A nanobody against an Aha1-like domain

The chemical problem at this site is to cover a largely greasy surface, rich in methionines and aromatic rings, while accommodating the serines and acidic side chains scattered through it. Burying the first kind is generally favorable, but burying the second has a cost unless hydrogen-bond partners are supplied. The target is an Activator of Hsp90 ATPase homologue 1/2-like C-terminal domain-containing protein from the Terrabacteria group, and the binder is a nanobody. All structures and effects on binding described here are computed, and none has been tested by experiment.

Target sequence: MEESLDLGEMSFERVFNAPRDVVFRCMTTPADLCHFWGPAGVSAPIEKMKIELRPGGAFETVMINDATGEEYPSIGEVLEVSEPTRLVCGEKVSDDPTQPAMTTAIDFYDLGDGTTRTVTVQSNVPAMYRSPEARAGMESSFEEFDRYLASLV

Starting nanobody: QVQLVESGGGSVQAGGSLRLSCAASGYTLENFLVAWFRQAPGKGDERVAVINTSDGSTNYADSVKGRFTISQDNAKNTVYLQMNSLKPEDTALYYCASGMVYFMSAGRPNWGQGTQVTVSS

Co-folded model of the target and the binder:
């Protein structure tokens, strides 16, 4: 009980080279997500995604280890959505019923030059995910997204 | 079923060494963050070492830097914590956890139950 409650906050800021409506769509649409979702060596097939973009809707994916075929399901829920400016998702990351869901809140800002700034705040983040190594994993996913966005032009 | 099992704990004199193992069964540790934590009596948890098993990058708490080394053996599906120059203040329950961080989300961590390390002066 006591050992499971070291929860904290992480934040990320990134500028993507695409209009805000495109960045938002790609982050919320299975046909786009399947191209960049997950770390290197992992795939996320479109047919295993369920995204219902409304409060209380699903945000569910399954990642597959490319080498072994092992599946890593993610059972998320949309908590807030204001297209194309804000998305908040929650995910239970513990079997402890007293531990609050980890949440990810993304605000999207139109910079007026065809680019988008995102500000991402994750809350109730377990200690193991609050490290430079975890940040590097997130940054790797942003780099995959950069490549995908570039392919759309 | 998914498990992490620690081993290698025990009692040792100050200045001694121990190697802890964190072995996974029911899943592959490749492409995970694996961390070692410790809980000393009357203290909160401390994350002492982290490895990203996809690229081998590591990080250490200041309290153990230069003395502890985290490493992986993917063939044995195991992560190790080599603990050298042990001090009485390293006495704690040591446990490992694995988890995955990705775009907008994180996987549920898997936790081991821990192995006791006791360092006598």
């Amino acid at each position: 009980m006591e050992e499971s409650l070291d929860l904290g906050e992480m934040s990320f800021e990134r500028v993507f080279n695409a209009p805000r409506d495109v960045v938002f769509r790609c982050m919320t649409t299975p046909a786009d997500l399947c191209h960049f979702w997950g770390p290197a060596g992992v795939s996320a097939p479109i047919e295993k995604m369920k995204i219902e973009l409304r409060p209380g809707g699903a945000f569910e994916t399954v990642m597959i280890n490319d080498a072994t075929g092992e599946e890593y399901p993610s059972i998320g829920e949309v908590l807030e959505v204001s297209e194309p400016t804000r998305l908040v998702c929650g995910e239970k990351v513990s079997d402890d019923p007293t531990q609050p869901a980890m949440t990810t809140a993304i605000d999207f800002y139109d910079l007026g030059d065809g680019t988008t700034r995102t500000v991402t705040v994750q809350s109730n983040v377990p200690a193991m995910y609050r490290s430079p190594e975890a940040r590097a994993g997130m940054e790797s996913s942003f780099e995959e997204f950069d490549r995908y966005l570039a392919s759309l032009v | 079923q998914v498990q992490l099992v620690e081993s290698g704990g025990g009692s040792v004199q100050a200045g001694g060494s121990l190697r802890l193992s964190c072995a996974a069964s029911g899943y592959t540790l490749e492409n995970f963050l694996v961390a070692w934590f410790r809980q000393a009596p009357g203290k909160g948890d401390e994350r002492v070492a982290v490895i990203n098993t996809s690229d081998g990058s590591t990080n250490y708490a200041d309290s153990v830097k230069g003395r502890f080394t985290i490493s992986q053996d993917n063939a044995k599906n195991t992560v190790y914590l080599q603990m050298n120059s042990l001090k009485p203040e390293d006495t704690a329950l040591y446990y490992c956890a694995s988890g995955m961080v990705y775009f907008m989300s994180a996987g549920r961590p898997n936790w081991g139950q821990g192995t006791q390390v006791t360092v006598s002066s």

Numbering runs sequentially along each chain and follows no antibody scheme. At the start, the binder's CDR3 makes most of the contacts, with Tyr102, Phe103 and Met104 gathered around the target's Trp37. CDR1 reaches the target's Glu70 and Tyr72, and CDR2 rests against its Glu133.

Round 1 pairs Leu33Tyr in CDR1 with Ser105Asn in CDR3, and judged against the starting design, predicted binding is greatly diminished. The binder's Leu33 originally lies against the target's Glu133 and Ala134, while Ser105 touches Trp37 and hydrogen bonds to Ser74 and Glu91 of the target. The variant cannot be placed reliably, so its contacts are unknown. Both replacements are larger and could crowd the interface, but neither can be singled out.

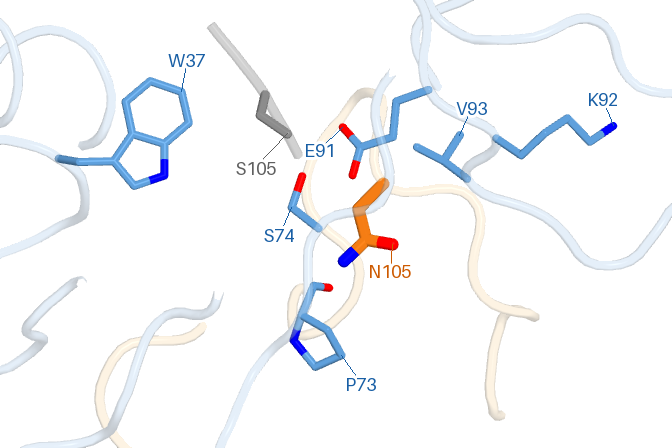
Ser105Asn, laid onto the earlier pose near the target's Trp37, Ser74 and Glu91, with the old side chain in gray, the new one in orange and target residues in blue. Here and below, any dashes link polar atoms that lie close in one sampled model; the text goes by what most predictions agree on, which may be fewer bonds.

In round 2, Ser105Gly seems to help predicted binding. Glycine gives up the serine's hydrogen bonds and only grazes the target's Gln122 and Met138, but its neighbors adjust. The binder's Tyr102 gains a hydrogen bond to the target's Glu91 as Ala106 loses one, Phe103 pairs backbone to backbone with the target's Trp37, and Asn31 reaches the target's Val42. Removing the side chain may let the loop settle more comfortably. This becomes the best design so far.

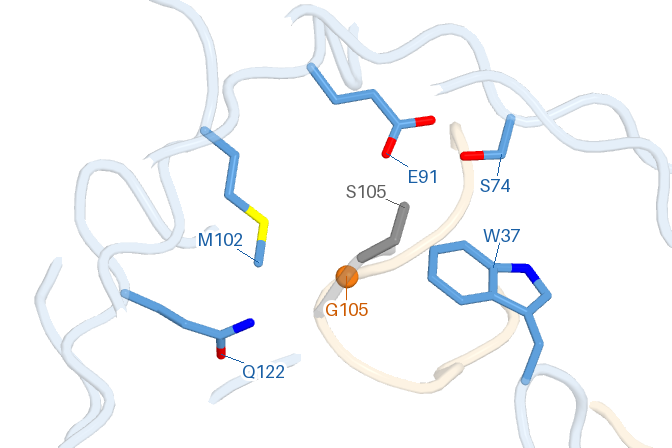
Ser105Gly with the target's Trp37, Ser74, Glu91 and Gln122.

It would seem that Asn31Phe, in round 3, leaves predicted affinity about where it was. The CDR1 asparagine touches the target's Val42, and the ring extends that contact to Gly41, while the binder's Arg47 gains a hydrogen bond to the backbone of the target's Arg130. These additions bring no clear benefit, and the substitution is set aside.

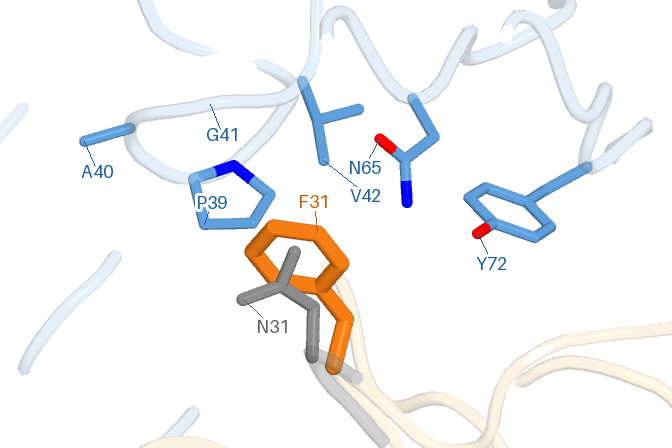
Asn31Phe beside the target's Gly41 and Val42.

Round 4 tries Tyr102Met, for which the model gives impaired binding. Methionine still lies against the target's Trp37, Met63 and Ser74, but it cannot reproduce the tyrosine's hydrogen bonds to Ser74 and Glu91. Although the backbone of the binder's Ala106 picks up Glu91 again, the likely lesson is that this partly polar spot needs a polar partner at position 102. Tyrosine stays.

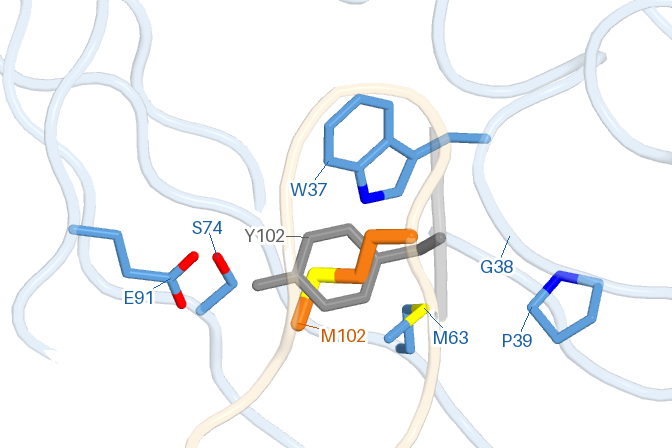
Tyr102Met among the target's Trp37, Met63, Ser74 and Glu91.

Round 5 combines Asn31Phe with Tyr102His, and against the best design so far the pair confers improved predicted binding. Histidine keeps the contacts with the target's Trp37 and Met63 and the hydrogen bonds to Ser74 and Glu91, using a smaller ring. Phe31 now covers the target's Gly41, Val42 and Asn65, and the binder's Arg47 and Asn52 gain hydrogen bonds to the target backbone at Arg130 and Glu133. Since Asn31Phe alone changes little, histidine appears to make the difference, though it may need the phenylalanine to do so. Both are carried forward.

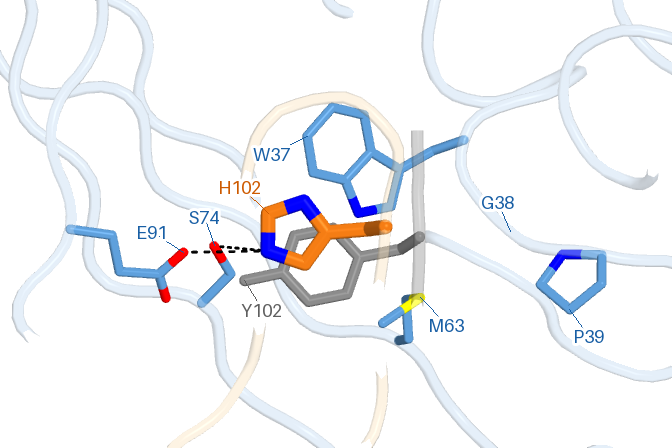
Tyr102His with the target's Trp37, Met63, Ser74 and Glu91.

In round 6, Tyr27Phe with Ala106Ser seems to hurt predicted binding badly. Position 27 in CDR1 only brushes the target's Glu70 with either ring. The binder's Ala106 sits against the target's Met102 and Tyr129, whereas serine loses Met102 and gains a backbone hydrogen bond to Glu91. Nearby, His102 loses its bond to the target's Ser74. A hydroxyl may be unwelcome in this nonpolar niche, but the two substitutions are not separated, and both are dropped.

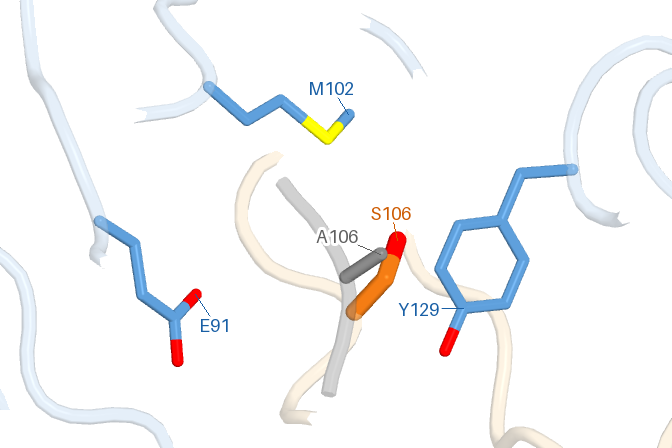
Ala106Ser beside the target's Glu91, Met102 and Tyr129.

Round 7 brings Ala35Val and Phe103Pro, which appear to leave modeled affinity roughly unchanged. Valine, at the end of CDR1, turns a glancing contact with the target's Met128 into a proper one. Proline keeps the target's Trp37 and Ser141 but gives up Met27, Phe36 and Phe142, all of which the phenylalanine reaches. From this pair alone, a gain offsetting a loss cannot be told from two neutral changes. Neither is kept.

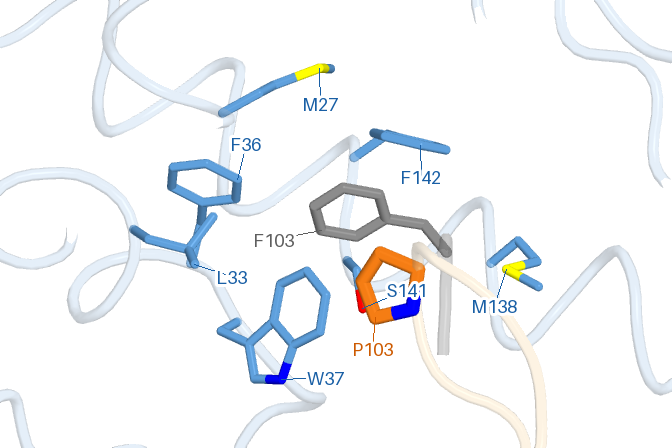
Phe103Pro facing the target's Met27, Phe36, Trp37, Ser141 and Phe142.

For His102Phe in round 8, the model returns weaker binding. The new ring touches the target's Met63, Tyr72 and Ser74, but loses Trp37 and has nothing to offer Ser74 or Glu91 as a hydrogen-bond partner. Taken with the methionine result, this suggests that neither hydrophobic bulk nor aromaticity is enough here. Histidine is retained.

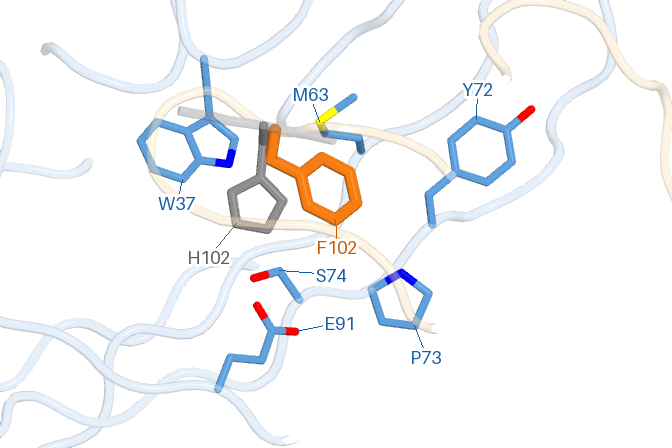
His102Phe with the target's Trp37, Met63, Tyr72, Ser74 and Glu91.

Round 9 makes Tyr27Phe and Phe31Asp, and relative to the best design so far, predicted binding is much diminished. Position 27 again scarcely meets the target. Aspartate hydrogen bonds to the target's Asn65 but abandons Gly41 and Val42, and the binder's Asn52 and Asn59 lose contacts with the target's Glu133. A carboxylate may suit this patch on an acidic target poorly. However, Tyr27Phe is shared with round 6, and its missing hydroxyl could matter within the nanobody itself. The pair is discarded.

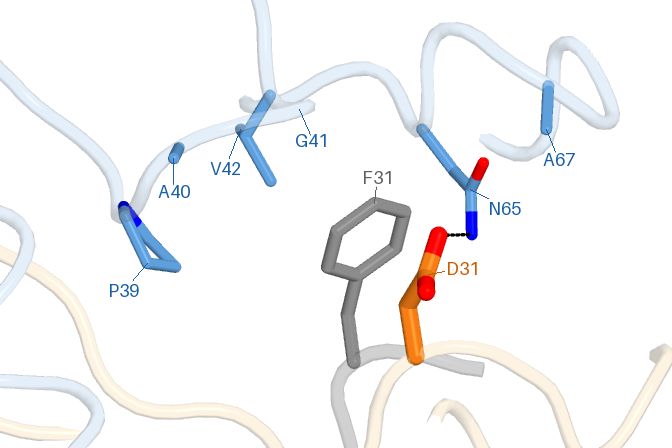
Phe31Asp near the target's Gly41, Val42 and Asn65.

Thr28Ser with Glu30Ser, in round 10, seems to do little to predicted binding. Both lie in CDR1. Ser28 keeps the backbone hydrogen bond to the target's Glu70 but loses the threonine's side-chain bond and packing, and position 30 only skims the target's Asn65 before and after. This edge of the interface looks tolerant, and the original residues stay.

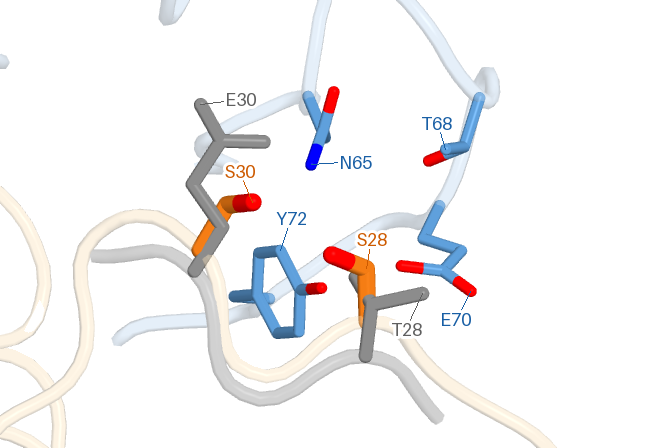
Thr28Ser and Glu30Ser alongside the target's Asn65, Glu70 and Tyr72.

Round 11 takes Ala35Val alone, and it would seem to leave computed affinity much as it was. The larger side chain again meets the target's Met128, with no other contact changing. The binder's Phe37, Ala97 and Pro109 already touch that methionine, so further cover may add little. Alanine remains.

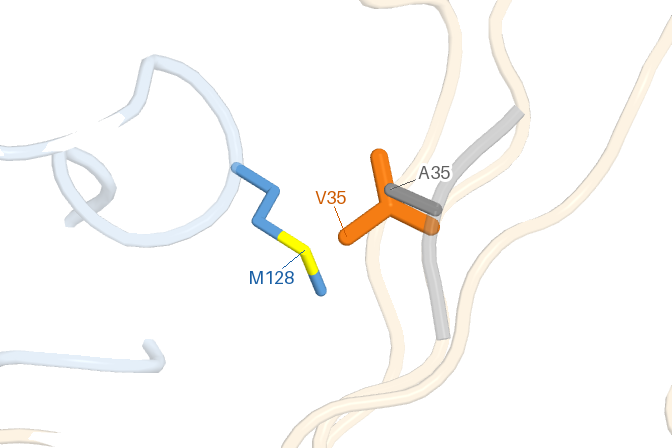
Ala35Val next to the target's Met128.

In round 12, the model output for Gly107Pro is severely impaired binding. The backbone hydrogen bond from this CDR3 position to the target's Tyr129 survives, and the only contact lost is between the binder's Met104 and the target's Leu87. That hardly explains so large a drop. Proline's ring restricts the backbone and may strain a conformation that glycine adopts easily, so glycine is kept.

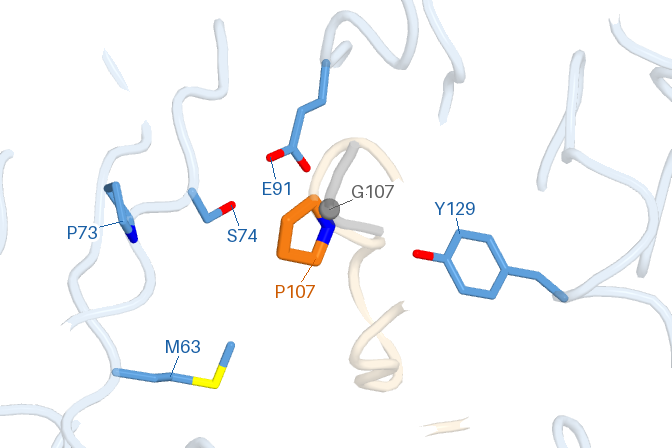
Gly107Pro with the target's Ser74, Glu91 and Tyr129.

Round 13 joins Val50Lys in CDR2 to Arg108Tyr in CDR3, and compared with the best design so far, expected binding falls sharply. The binder's Val50 lies against the target's Glu133, while Arg108 runs along the target's Val93 and Ser94 and forms a salt bridge with Asp95. No trustworthy pose emerges for the variant. Tyrosine cannot make that salt bridge, and lysine may be too long for the valine's place despite the nearby acid, but either could be responsible. Neither goes forward.

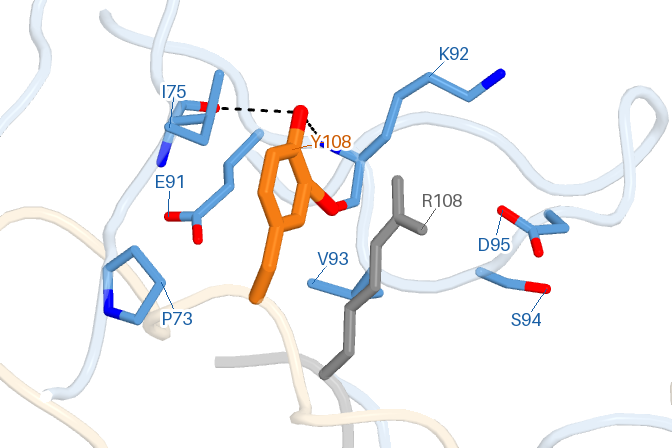
Arg108Tyr near the target's Val93, Ser94 and Asp95.

The Ala106Val substitution in round 14 seems to hurt modeled binding considerably. Valine touches the same target residues as alanine, Met102 and Tyr129, and the binder's Asn52 loses its hydrogen bond to the backbone of the target's Glu133. The contacts offer little explanation, but the niche may have room for only a methyl group, which would also fit the serine result. Alanine stays.

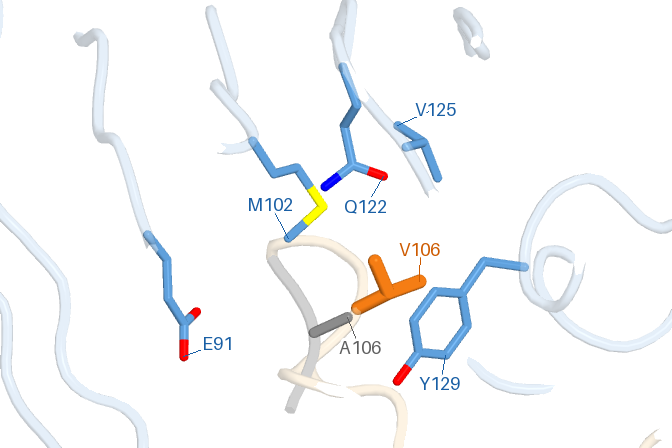
Ala106Val with the target's Met102, Gln122 and Tyr129.

Round 15 tries His102Tyr with Arg108Pro, which appear to leave predicted affinity lower. Tyrosine preserves the hydrogen bonds to the target's Ser74 and Glu91. Proline keeps the target's Val93 but loses Ser94 and the salt bridge to Asp95, and the bonds that the binder's Arg47 and Asn52 gained in round 5 disappear. Undoing the histidine and removing the charge could both contribute, and neither is adopted.

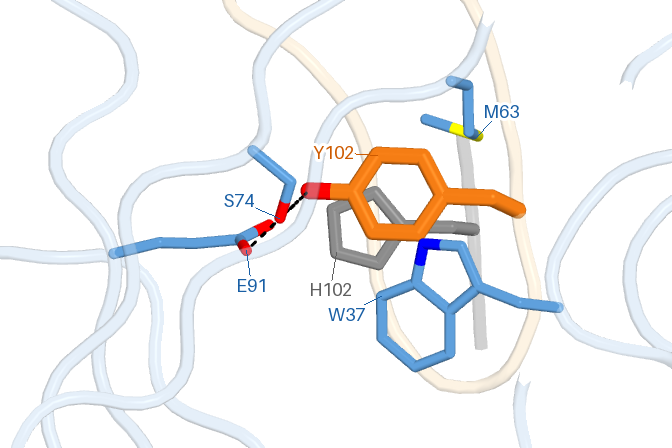
His102Tyr among the target's Trp37, Met63, Ser74 and Glu91.

For Phe103Pro alone, in round 16, the model reports essentially unaltered binding. Proline touches the target's Trp37 and Phe142 and gives up Met27, Phe36 and Ser141. The contacts do not explain this tolerance, though proline may stiffen the loop in a useful shape and so offset the lost packing. Phenylalanine is retained.

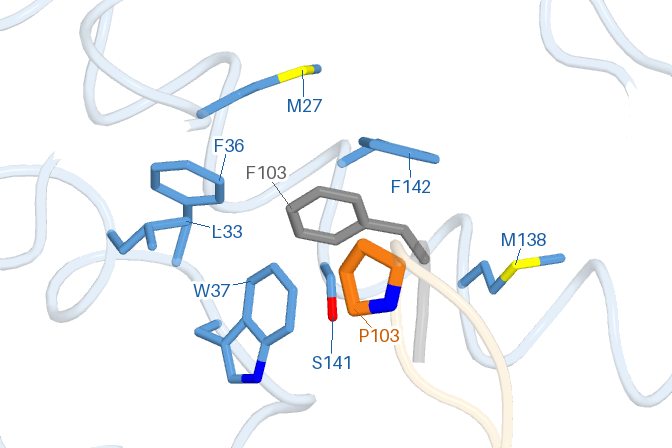
Phe103Pro with the target's Met27, Phe36, Trp37, Ser141 and Phe142.

The best design overall is the one from round 5, carrying Asn31Phe, Tyr102His and Ser105Gly. It is predicted to bind far better than the starting nanobody, and its interface is modeled with confidence.

Final nanobody: QVQLVESGGGSVQAGGSLRLSCAASGYTLEFFLVAWFRQAPGKGDERVAVINTSDGSTNYADSVKGRFTISQDNAKNTVYLQMNSLKPEDTALYYCASGMVHFMGAGRPNWGQGTQVTVSS

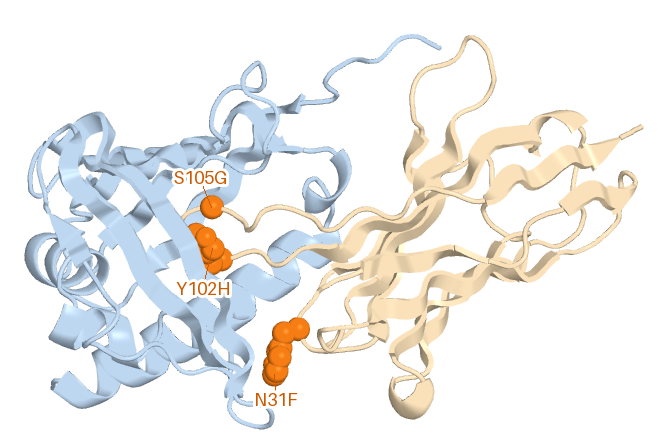
The final complex, with the target in pale blue, the binder in pale orange and the side chains that differ from the start as orange spheres.

For this target, the predictions favor an interface carried by CDR3. Binder position 102 wants a ring that can hydrogen bond to the target's Ser74 and Glu91, with histidine preferred when Phe31 is present, and methionine and phenylalanine disfavored. Phe103 and Met104 supply nonpolar packing around the target's Trp37, although proline is tolerated at 103 and Met104 is never varied. Positions 105 to 107 do best small, as glycine, alanine and glycine, and valine at 106 or proline at 107 should be avoided. Arg108 opposite the target's Asp95 and Tyr27 in CDR1 look worth keeping, though they are only changed alongside other residues. Position 31 accepts an aromatic ring over the target's Val42, while the substitutions tried at 28, 30 and 35 make little predicted difference.